# Antibody Fv variants against a DNA primase

The target is a DNA primase from Alphaproteobacteria, possibly a single domain of the enzyme.

Target sequence: MTQSCASTLTRSLLGPDIFGAVNAAALPRLETLCRTWAPGGVTRGAEYLALNPTRNDRSIGSFCVNLRTGRWADFATGDAGGDPIALYAYLHGLKQIDAARRLALELGVAT

The site spans strands, loops and neighboring helices. The binder is an antibody Fv with a heavy chain (HC) and a light chain (LC).

Starting design: VH: QVQLVQSGAEVKKPGSSVKVSCKASGGTFEDGAMHWVRQAPGQGLEYLGYIIPFPDKANYNEKFKGRVTITADKSTSTAYMELSSLRSEDTAVYYCARTSGSAGEPALQYWGQGTMVTVSS VL: DVVMTQSPLSLPVTLGQPASISCRSSQSLLRGNGNTNLYWFQQRPGQSPRRLIYKASNRDSGVPDRFSGSGSGTDFTLKISRVEAEDVGVYYCMQSVQLPYTFGQGTKLEIK

Here is the predicted structure of the unmutated complex.
């Protein structure tokens, strides 16, 4: 089962410069990042589909990341988010600001 | 901050359908799931399902599969829950709920005011 | 379905005294990211539910610090250190580890 996660950025909680800068830096590298964070997935068009590492997931199809927009969802649980910082926070169990700081370090973004 | 405003109370006959609306403001409608929960008079909370407005995908509690349909209209930031083949035990207050922004995990942070649906002959 | 069991179902409390509500799940609510997907809601008479605690122990903004959540795995507790008149209502725990999300039966807190 494959699913589209594509959506548009609107008046989301894009906060201070660090959030925008980190999300912008992550997007061009998002497939590589996703393959590190949730290995063993497949890319189909603009979507990366993988096992969700936060649960005992046994089949690819429900957890997907849109590599153009950074939106993501797990349709087995209803978990969803709008950007790479939200995804990083979700996968690592972090608050958004902590995820932003850690991802900034990983990407070499000045904070 | 998110505000959720639901449509008004409804009185329905058994066998008919009801469609409850939930209009969201103060947040990004498309970035997370809209959830539906009901509460029969004097009873506890019961989960119905959700929709993620983009890509417009819903999922349901199996108890209600076949009778419940959840949809969204992104242009009006409004979600809908339709329950068909109504029975007297469907009499309840119906709530929509969601989180603000890109919260990740569903958390039911913000709730609508509730819509009373009464099913009586 | 994950079964959520609350106790007690009725909790009369003297003003100013502590209150404690238990919630047990039929399976672990711990996710692989280290979060515990357990939530507490308060429903005052005639009102919509209000979230008090998310991820087992985090208080929402605007929730008084007399409310605290604790527990892990399958056993969880909501505590109110000093009950006030405005705390009257029904308290629900909820899990979001899998669909359908499920709630406990509710605990009705009353001032005796």
């Amino acid at each position: 089962m494959t699913q589209s996660c594509a959506s548009t950025l609107t008046r989301s909680l894009l906060g201070p410069d660090i959030f925008g800068a980190v999300n912008a830096a992550a997007l061009p590298r998002l497939e590589t990042l996703c393959r590190t964070w949730a290995p063993g997935g497949v890319t189909r068009g603009a979507e990366y589909l993988a096992l969700n590492p936060t649960r005992n997931d046994r089949s690819i199809g429900s957890f997907c990341v849109n590599l153009r927009t950074g939106r993501w969802a797990d349709f087995a649980t209803g978990d969803a988010g709008g950007d790479p910082i939200a995804l990083y926070a979700y996968l690592h169990g972090l608050k958004q600001i902590d995820a932003a700081r850690r991802l900034a370090l990983e990407l070499g973004v000045a904070t | 901050q998110v505000q959720l405003v639901q449509s008004g109370a409804e009185v329905k006959k058994p066998g008919s359908s009801v469609k409850v609306s939930c209009k969201a403001s103060g947040g990004t409608f498309e970035d997370g799931a809209m959830h539906w929960v009901r509460q029969a008079p004097g009873q506890g909370l019961e989960y119905l399902g959700y929709i993620i407005p983009f890509p417009d995908k819903a999922n349901y509690n199996e108890k209600f599969k076949g009778r419940v349909t959840i949809t969204a209209d992104k242009s009006t930031s409004t979600a809908y829950m339709e329950l068909s083949s109504l029975r007297s035990e469907d009499t309840a207050v119906y709530y929509c709920a969601r989180t603000s922004g890109s919260a990740g995990e569903p958390a039911l942070q913000y709730w609508g005011q509730g819509t009373m649906v009464t099913v009586s002959s | 379905d994950v079964v959520m069991t609350q106790s007690p179902l009725s909790l009369p409390v003297t003003l100013g005294q502590p209150a404690s509500i238990s919630c047990r799940s039929s399976q672990s609510l711990l996710r692989g990211n280290g979060n515990t997907n357990l939530y507490w809601f308060q429903q005052r008479p005639g009102q919509s539910p209000r979230r008090l605690i998310y991820k087992a122990s985090n208080r929402d903004s605007g929730v008084p610090d007399r409310f605290s959540g604790s527990g892990s795995g399958t056993d969880f507790t909501l505590k109110i250190s000093r009950v006030e008149a405005e705390d009257v209502g029904v308290y629900y725990c909820m899990q979001s580890v899998q669909l359908p999300y499920t709630f406990g039966q509710g605990t009705k807190l009353e001032i005796k």

Numbering is sequential along each chain. Binder residues carry HC or LC, and unprefixed residues are the target's. At the start, HC meets Arg71 and the stretch from Phe75 to Gly82, while LC reaches Thr54, Thr77, Asp79 and Tyr90. All structures and outcomes are computed predictions, not measurements, and real binding may differ.

## 1. LC Tyr101 to Phe

LC Tyr101 to Phe, placed in the starting design, shifts predicted binding unfavorably. This CDR-L3 tyrosine hydrogen-bonds to the Thr77 backbone, whereas phenylalanine only grazes that residue, so the missing hydroxyl probably matters. The starting design remains the running best.

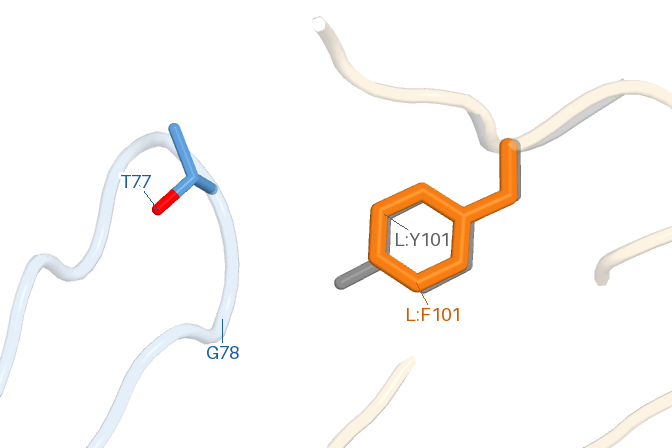
LC Tyr101 to Phe beside Thr77 and Gly78, with the old side chain gray, the new one orange and target residues blue. Throughout, dashed lines are the polar contacts of just the one model drawn; only those that persist from model to model count as bonds in the text.

## 2. HC Gly104 to Leu

The binder bearing HC Gly104 to Leu is predicted to stick far worse than the running best. The CDR-H3 glycine makes a backbone hydrogen bond with Ala80. The variant cannot be placed reliably on the target, so the cause is unclear, and it is dropped.

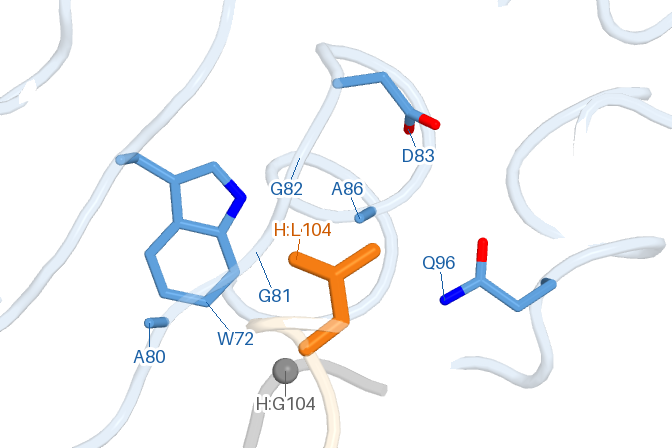
HC Gly104 to Leu, laid onto the earlier pose, near Ala80, Gly81 and Gly82.

## 3. HC Asp31 to Leu and HC Pro106 to Arg

With HC Asp31 to Leu and HC Pro106 to Arg, modelled binding appears diminished. In CDR-H1, leucine rests against Arg71 and Gly82 but cannot replace the aspartate's salt bridge to Arg71. In CDR-H3, arginine gives up the proline's packing against Gly78 and Asp79. Either loss could contribute, and neither mutation is kept.

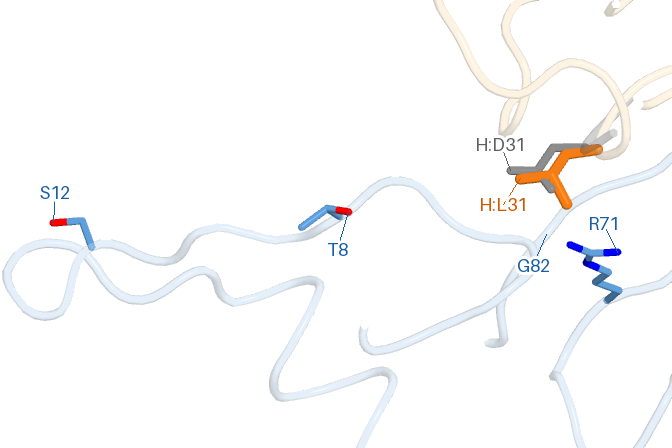
HC Asp31 to Leu beside Arg71 and Gly82.

## 4. LC Arg31 to Thr and LC Asn33 to Met

In silico, affinity with LC Arg31 to Thr and LC Asn33 to Met falls far below the running best. Threonine keeps a hydrogen bond to the Thr54 backbone but loses the Asp79 salt bridge. Both CDR-L1 positions lose their hydrogen bonds to Tyr90, and methionine settles against Pro53, Thr54 and Leu91. The new contacts apparently cannot replace the polar network, and the pair is discarded.

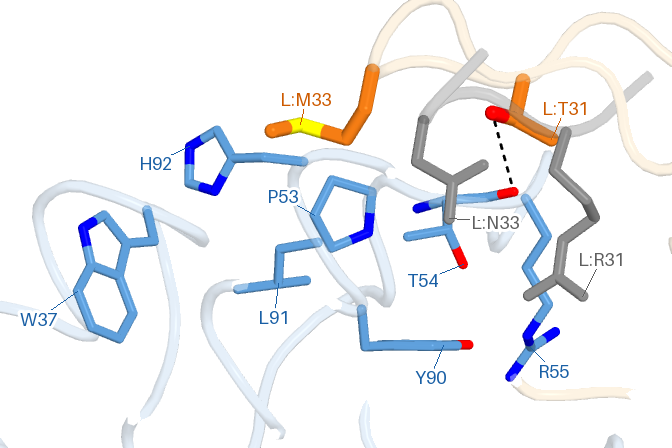
LC Arg31 to Thr and LC Asn33 to Met near Pro53, Thr54, Tyr90 and Leu91.

## 5. HC Gly104 to Asp

The model suggests that HC Gly104 to Asp leaves affinity about where it was. The Ala80 backbone bond gives way to contact with Lys95 and a hydrogen bond to the Gln96 backbone, plausibly an even trade. This position therefore accepts a side chain, perhaps more readily a polar one, although the running best keeps glycine.

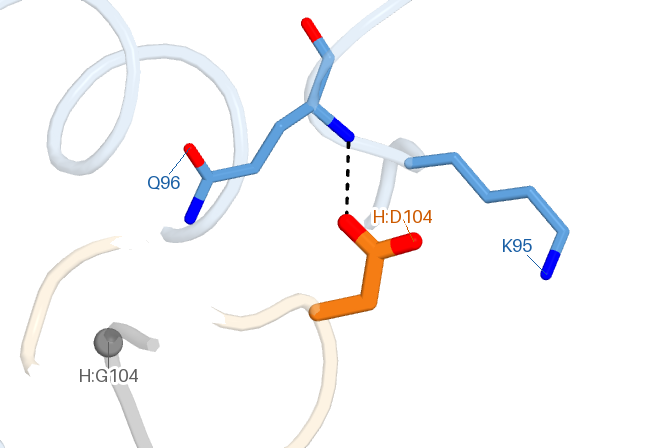
HC Gly104 to Asp near Lys95 and Gln96, with the old binder laid onto the new pose.

## 6. HC Phe54 to Leu

HC Phe54 to Leu, placed in the running best, shifts predicted binding sharply for the worse. This CDR-H2 phenylalanine has no consistent target partner, and the variant has no dependable placement, so contacts do not explain the drop. Leucine is not kept.

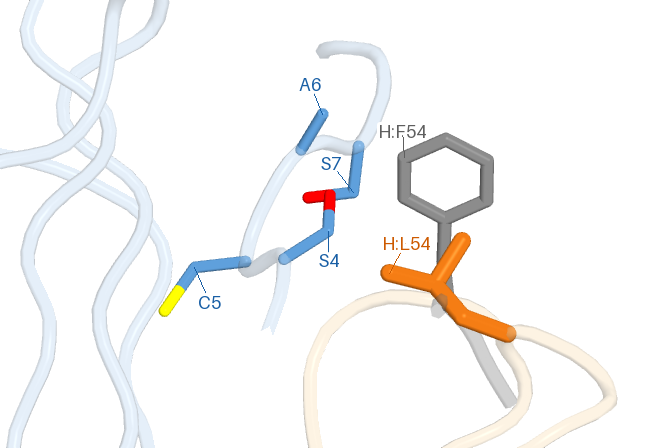
HC Phe54 to Leu, laid onto the earlier pose, near Ser4 through Ser7.

## 7. HC Lys57 to Phe

The binder bearing HC Lys57 to Phe is expected to hold the target far less well than the running best. The CDR-H2 lysine lies against Phe75, whereas phenylalanine meets Val42, Leu49 and Ile60 with the Fv docked differently. An exposed ring may favor this other hydrophobic patch at the original interface's expense. Lysine stays.

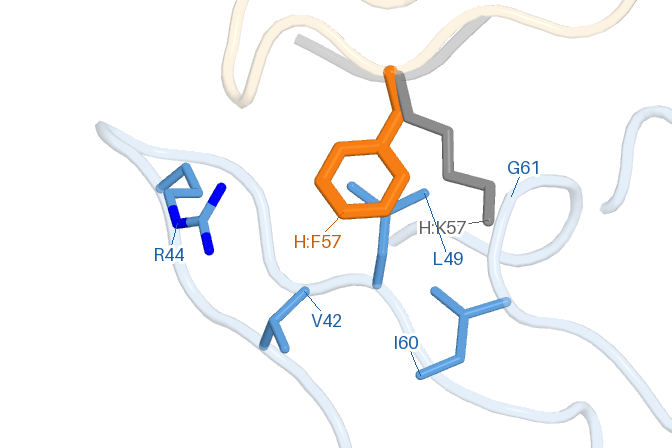
HC Lys57 to Phe near Val42, Leu49 and Ile60, with the old binder laid onto the new pose.

## 8. HC Phe54 to Trp and HC Pro106 to Glu

In the presence of HC Phe54 to Trp and HC Pro106 to Glu, computed binding appears enhanced. Tryptophan reaches Asn66, Arg71 and Trp72, while glutamate gives up the proline's contacts and finds no lasting partner. HC Glu30 also gains a salt bridge to Arg71, and HC Asp31 a backbone bond to Gly81. The larger ring covering the strands is a plausible cause, but the mutations are not tested separately. Both enter the running best.

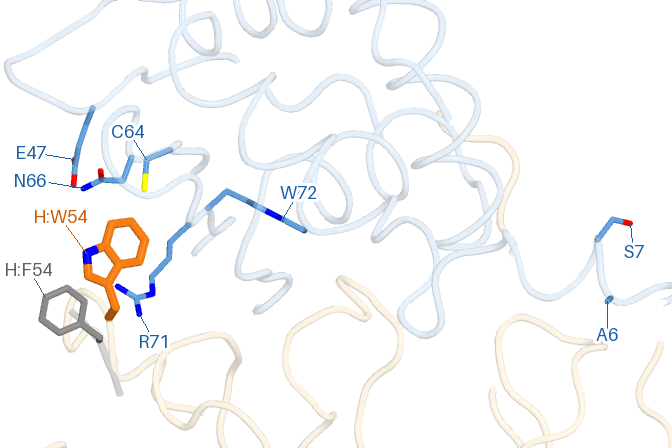
HC Phe54 to Trp beside Asn66, Arg71 and Trp72.

## 9. HC Ser102 to Arg and LC Arg31 to Lys

In silico, affinity with HC Ser102 to Arg and LC Arg31 to Lys is on par with the running best. The new CDR-H3 arginine retains the backbone bond to Gln96 and leans on Phe19 and Gln96. Lysine preserves the Asp79 salt bridge but not the hydrogen bonds to Thr54 and Tyr90. Positive charge may suffice there, or gains and losses may cancel. Neither is carried forward.

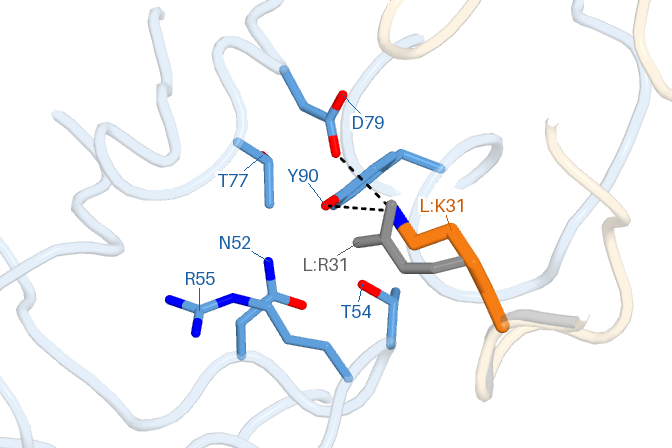
LC Arg31 to Lys among Thr54, Asp79 and Tyr90.

## 10. HC Ile52 to Arg and LC Tyr101 to Glu

The model suggests that HC Ile52 to Arg with LC Tyr101 to Glu leaves affinity much lower than before. In CDR-H2, arginine bonds to the Gly78 backbone but loses the isoleucine's hydrophobic contact with Phe75. Glutamate loses the tyrosine's bond to Thr77. Charged groups are costly to strip of water, which may also count against them beside this loop. Both are dropped.

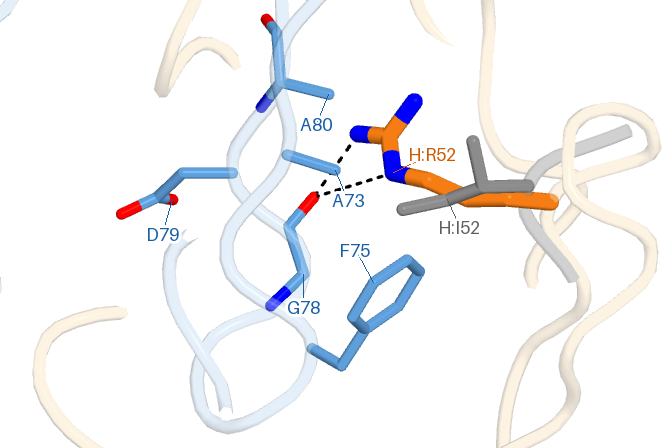
HC Ile52 to Arg near Phe75, Gly78 and Ala80.

## 11. HC Ala33 to Thr and HC Ser102 to Asn

HC Ala33 to Thr and HC Ser102 to Asn, placed in the running best, shift predicted binding favorably. Where the CDR-H1 alanine only brushes Gly78 and Ala80, threonine hydrogen-bonds to the Gly78 backbone. Asparagine keeps the serine's backbone bond to Gln96, adds hydrogen bonds to Asp83 and the Gly82 backbone, and touches Ala86. Glycine-rich stretches leave their backbone accessible, which probably suits short polar side chains. The pair shares the credit and joins the running best.

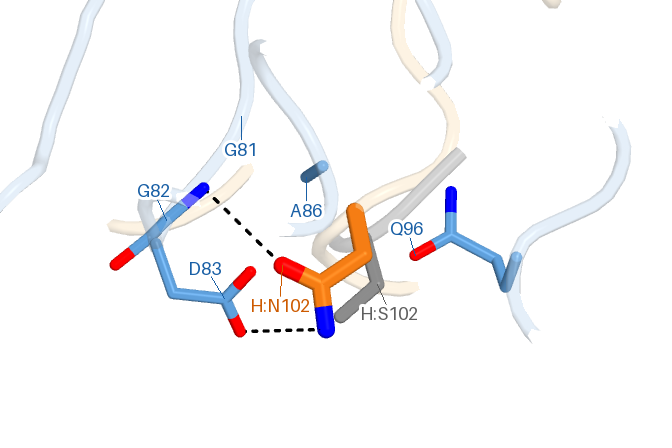
HC Ser102 to Asn among Gly82, Asp83, Ala86 and Gln96.

## 12. LC Asn33 to Met and LC Asn35 to Ser

The binder bearing LC Asn33 to Met and LC Asn35 to Ser is predicted to stick worse than the running best. Methionine trades contacts with Thr54 and Gly93, and the Tyr90 backbone bond, for packing against His92. Serine loses a marginal contact with Gly93. Both designs with this methionine fall back, suggesting that the amide matters, though neither isolates it. Both asparagines stay.

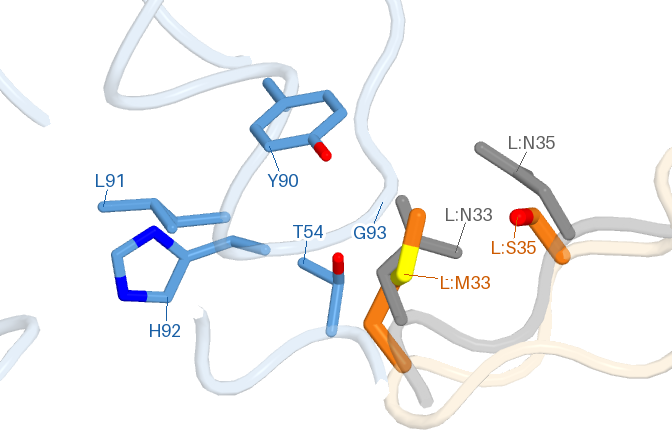
LC Asn33 to Met and LC Asn35 to Ser near Thr54, Tyr90, His92 and Gly93.

## 13. HC Pro55 to Ser

With HC Pro55 to Ser, modelled binding appears enhanced. Both residues rest against Phe75, and the differences lie elsewhere. HC Trp54 gains contact with Ala73, and the backbones of HC Gly101 and HC Ala103 bond to Gly82 and Gln96, respectively, while HC Tyr50 and HC Asn102 lose some contacts. Removing proline's rigid ring may let CDR-H2 settle more favorably. This design becomes the running best.

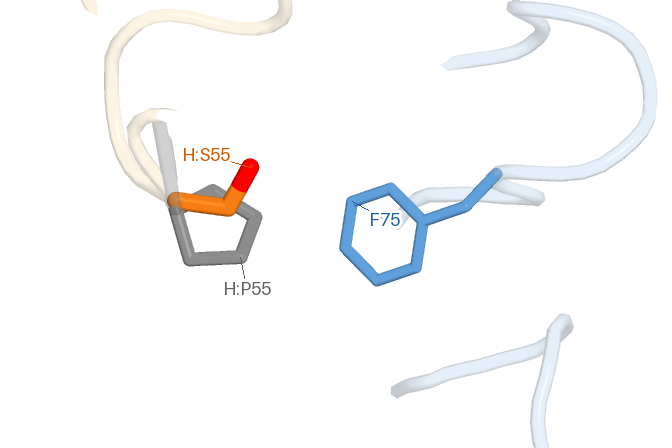
HC Pro55 to Ser beside Phe75.

## 14. HC Glu30 to Asp

In silico, the HC Glu30 to Asp variant's affinity roughly matches the running best. The CDR-H1 glutamate now simply lies against Arg71, and the shorter aspartate forms a salt bridge with it. Losses elsewhere, including the contact of HC Trp54 with Asn66, may offset that gain. Glutamate is retained.

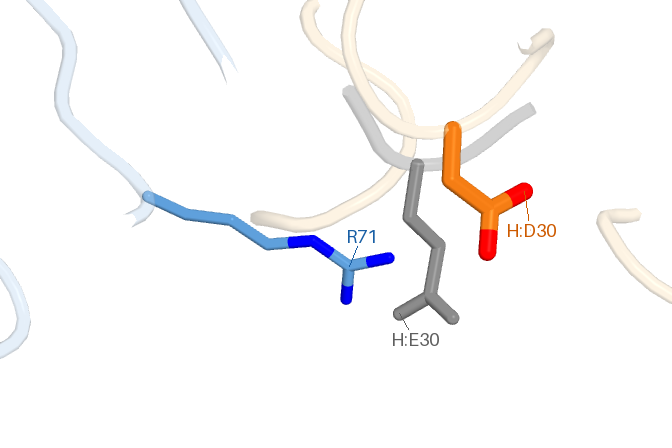
HC Glu30 to Asp beside Arg71.

## 15. HC Gly101 to Ser and LC Arg31 to Thr

The model suggests that HC Gly101 to Ser with LC Arg31 to Thr leaves affinity lower than before. Serine loses the CDR-H3 glycine's backbone bond to Gly82. Threonine, short and neutral, loses the Asp79 salt bridge and the hydrogen bonds to Thr54 and Tyr90. Alongside designs 4 and 9, this hints that Asp79 favors a positive partner, although each includes a second mutation. The pair is not kept.

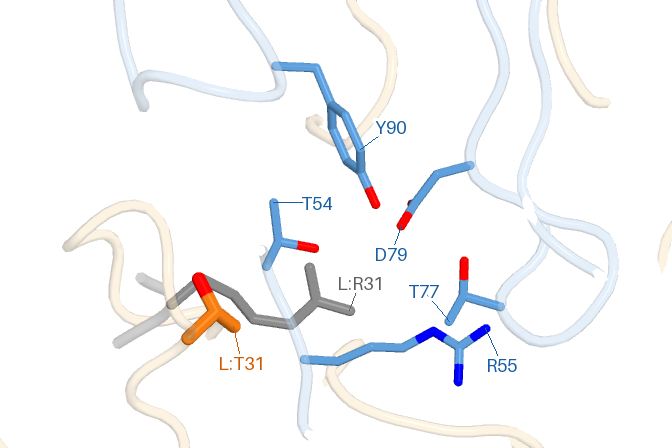
LC Arg31 to Thr near Thr54, Asp79 and Tyr90.

## 16. LC Asn35 to Gln

LC Asn35 to Gln, placed in the running best, leaves predicted binding essentially unchanged. The longer amide turns a glancing contact with Gly93 into packing but adds no hydrogen bond, apparently too little to matter. Asparagine stays.

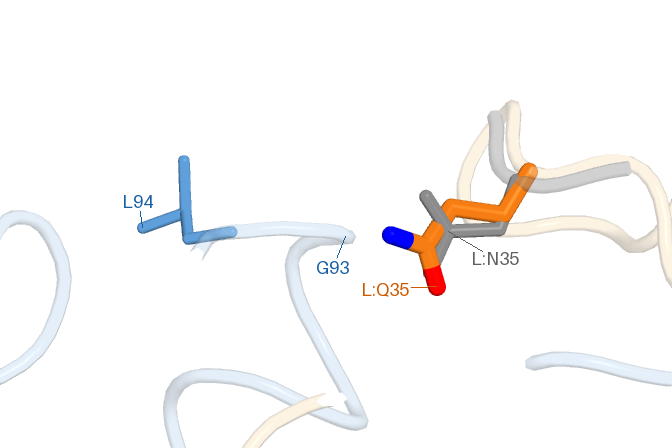
LC Asn35 to Gln beside Gly93 and Leu94.

## The overall best design

Design 13 is the overall best, with a confidently modelled interface and predicted binding far better than at the start. It carries HC Ala33 to Thr, HC Phe54 to Trp, HC Pro55 to Ser, HC Ser102 to Asn and HC Pro106 to Glu.

Final design: VH: QVQLVQSGAEVKKPGSSVKVSCKASGGTFEDGTMHWVRQAPGQGLEYLGYIIPWSDKANYNEKFKGRVTITADKSTSTAYMELSSLRSEDTAVYYCARTSGNAGEEALQYWGQGTMVTVSS VL: DVVMTQSPLSLPVTLGQPASISCRSSQSLLRGNGNTNLYWFQQRPGQSPRRLIYKASNRDSGVPDRFSGSGSGTDFTLKISRVEAEDVGVYYCMQSVQLPYTFGQGTKLEIK

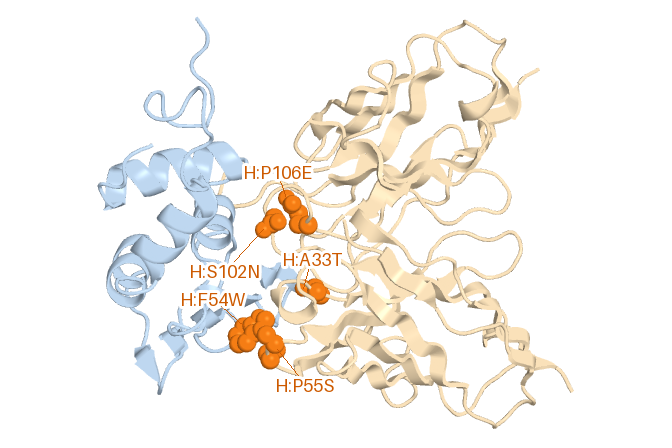
The final complex, with the target pale blue, the binder pale orange and side chains that differ from the start as orange spheres.

## What this target wants

Along the strands, the predictions favor a large aromatic residue, HC Trp54, against Asn66 and Arg71 through Ala73, with acidic HC Asp31 pairing with Arg71. Around Phe75 they favor hydrophobic HC Ile52, HC Lys57, and serine over proline at HC position 55.

From Phe75 to Gly82, they favor hydrogen bonds to the target's backbone, supplied by HC Thr33, HC Tyr50, HC Asn59, LC Tyr101 and the backbone of HC Gly101. Nearby, HC Asn102 and HC Ala103 meet Gln96. In CDR-L1, they favor a positive residue, LC Arg31, facing Asp79 and an amide, LC Asn33, facing the Tyr90 backbone.

The predictions disfavor leucine at HC positions 54 and 104, and phenylalanine at HC position 57 and LC position 101. With less certainty, since the mutations come in pairs, they also disfavor removing the salt bridges to Arg71 or Asp79, replacing LC Asn33 with methionine, and putting charges in place of HC Ile52 and LC Tyr101.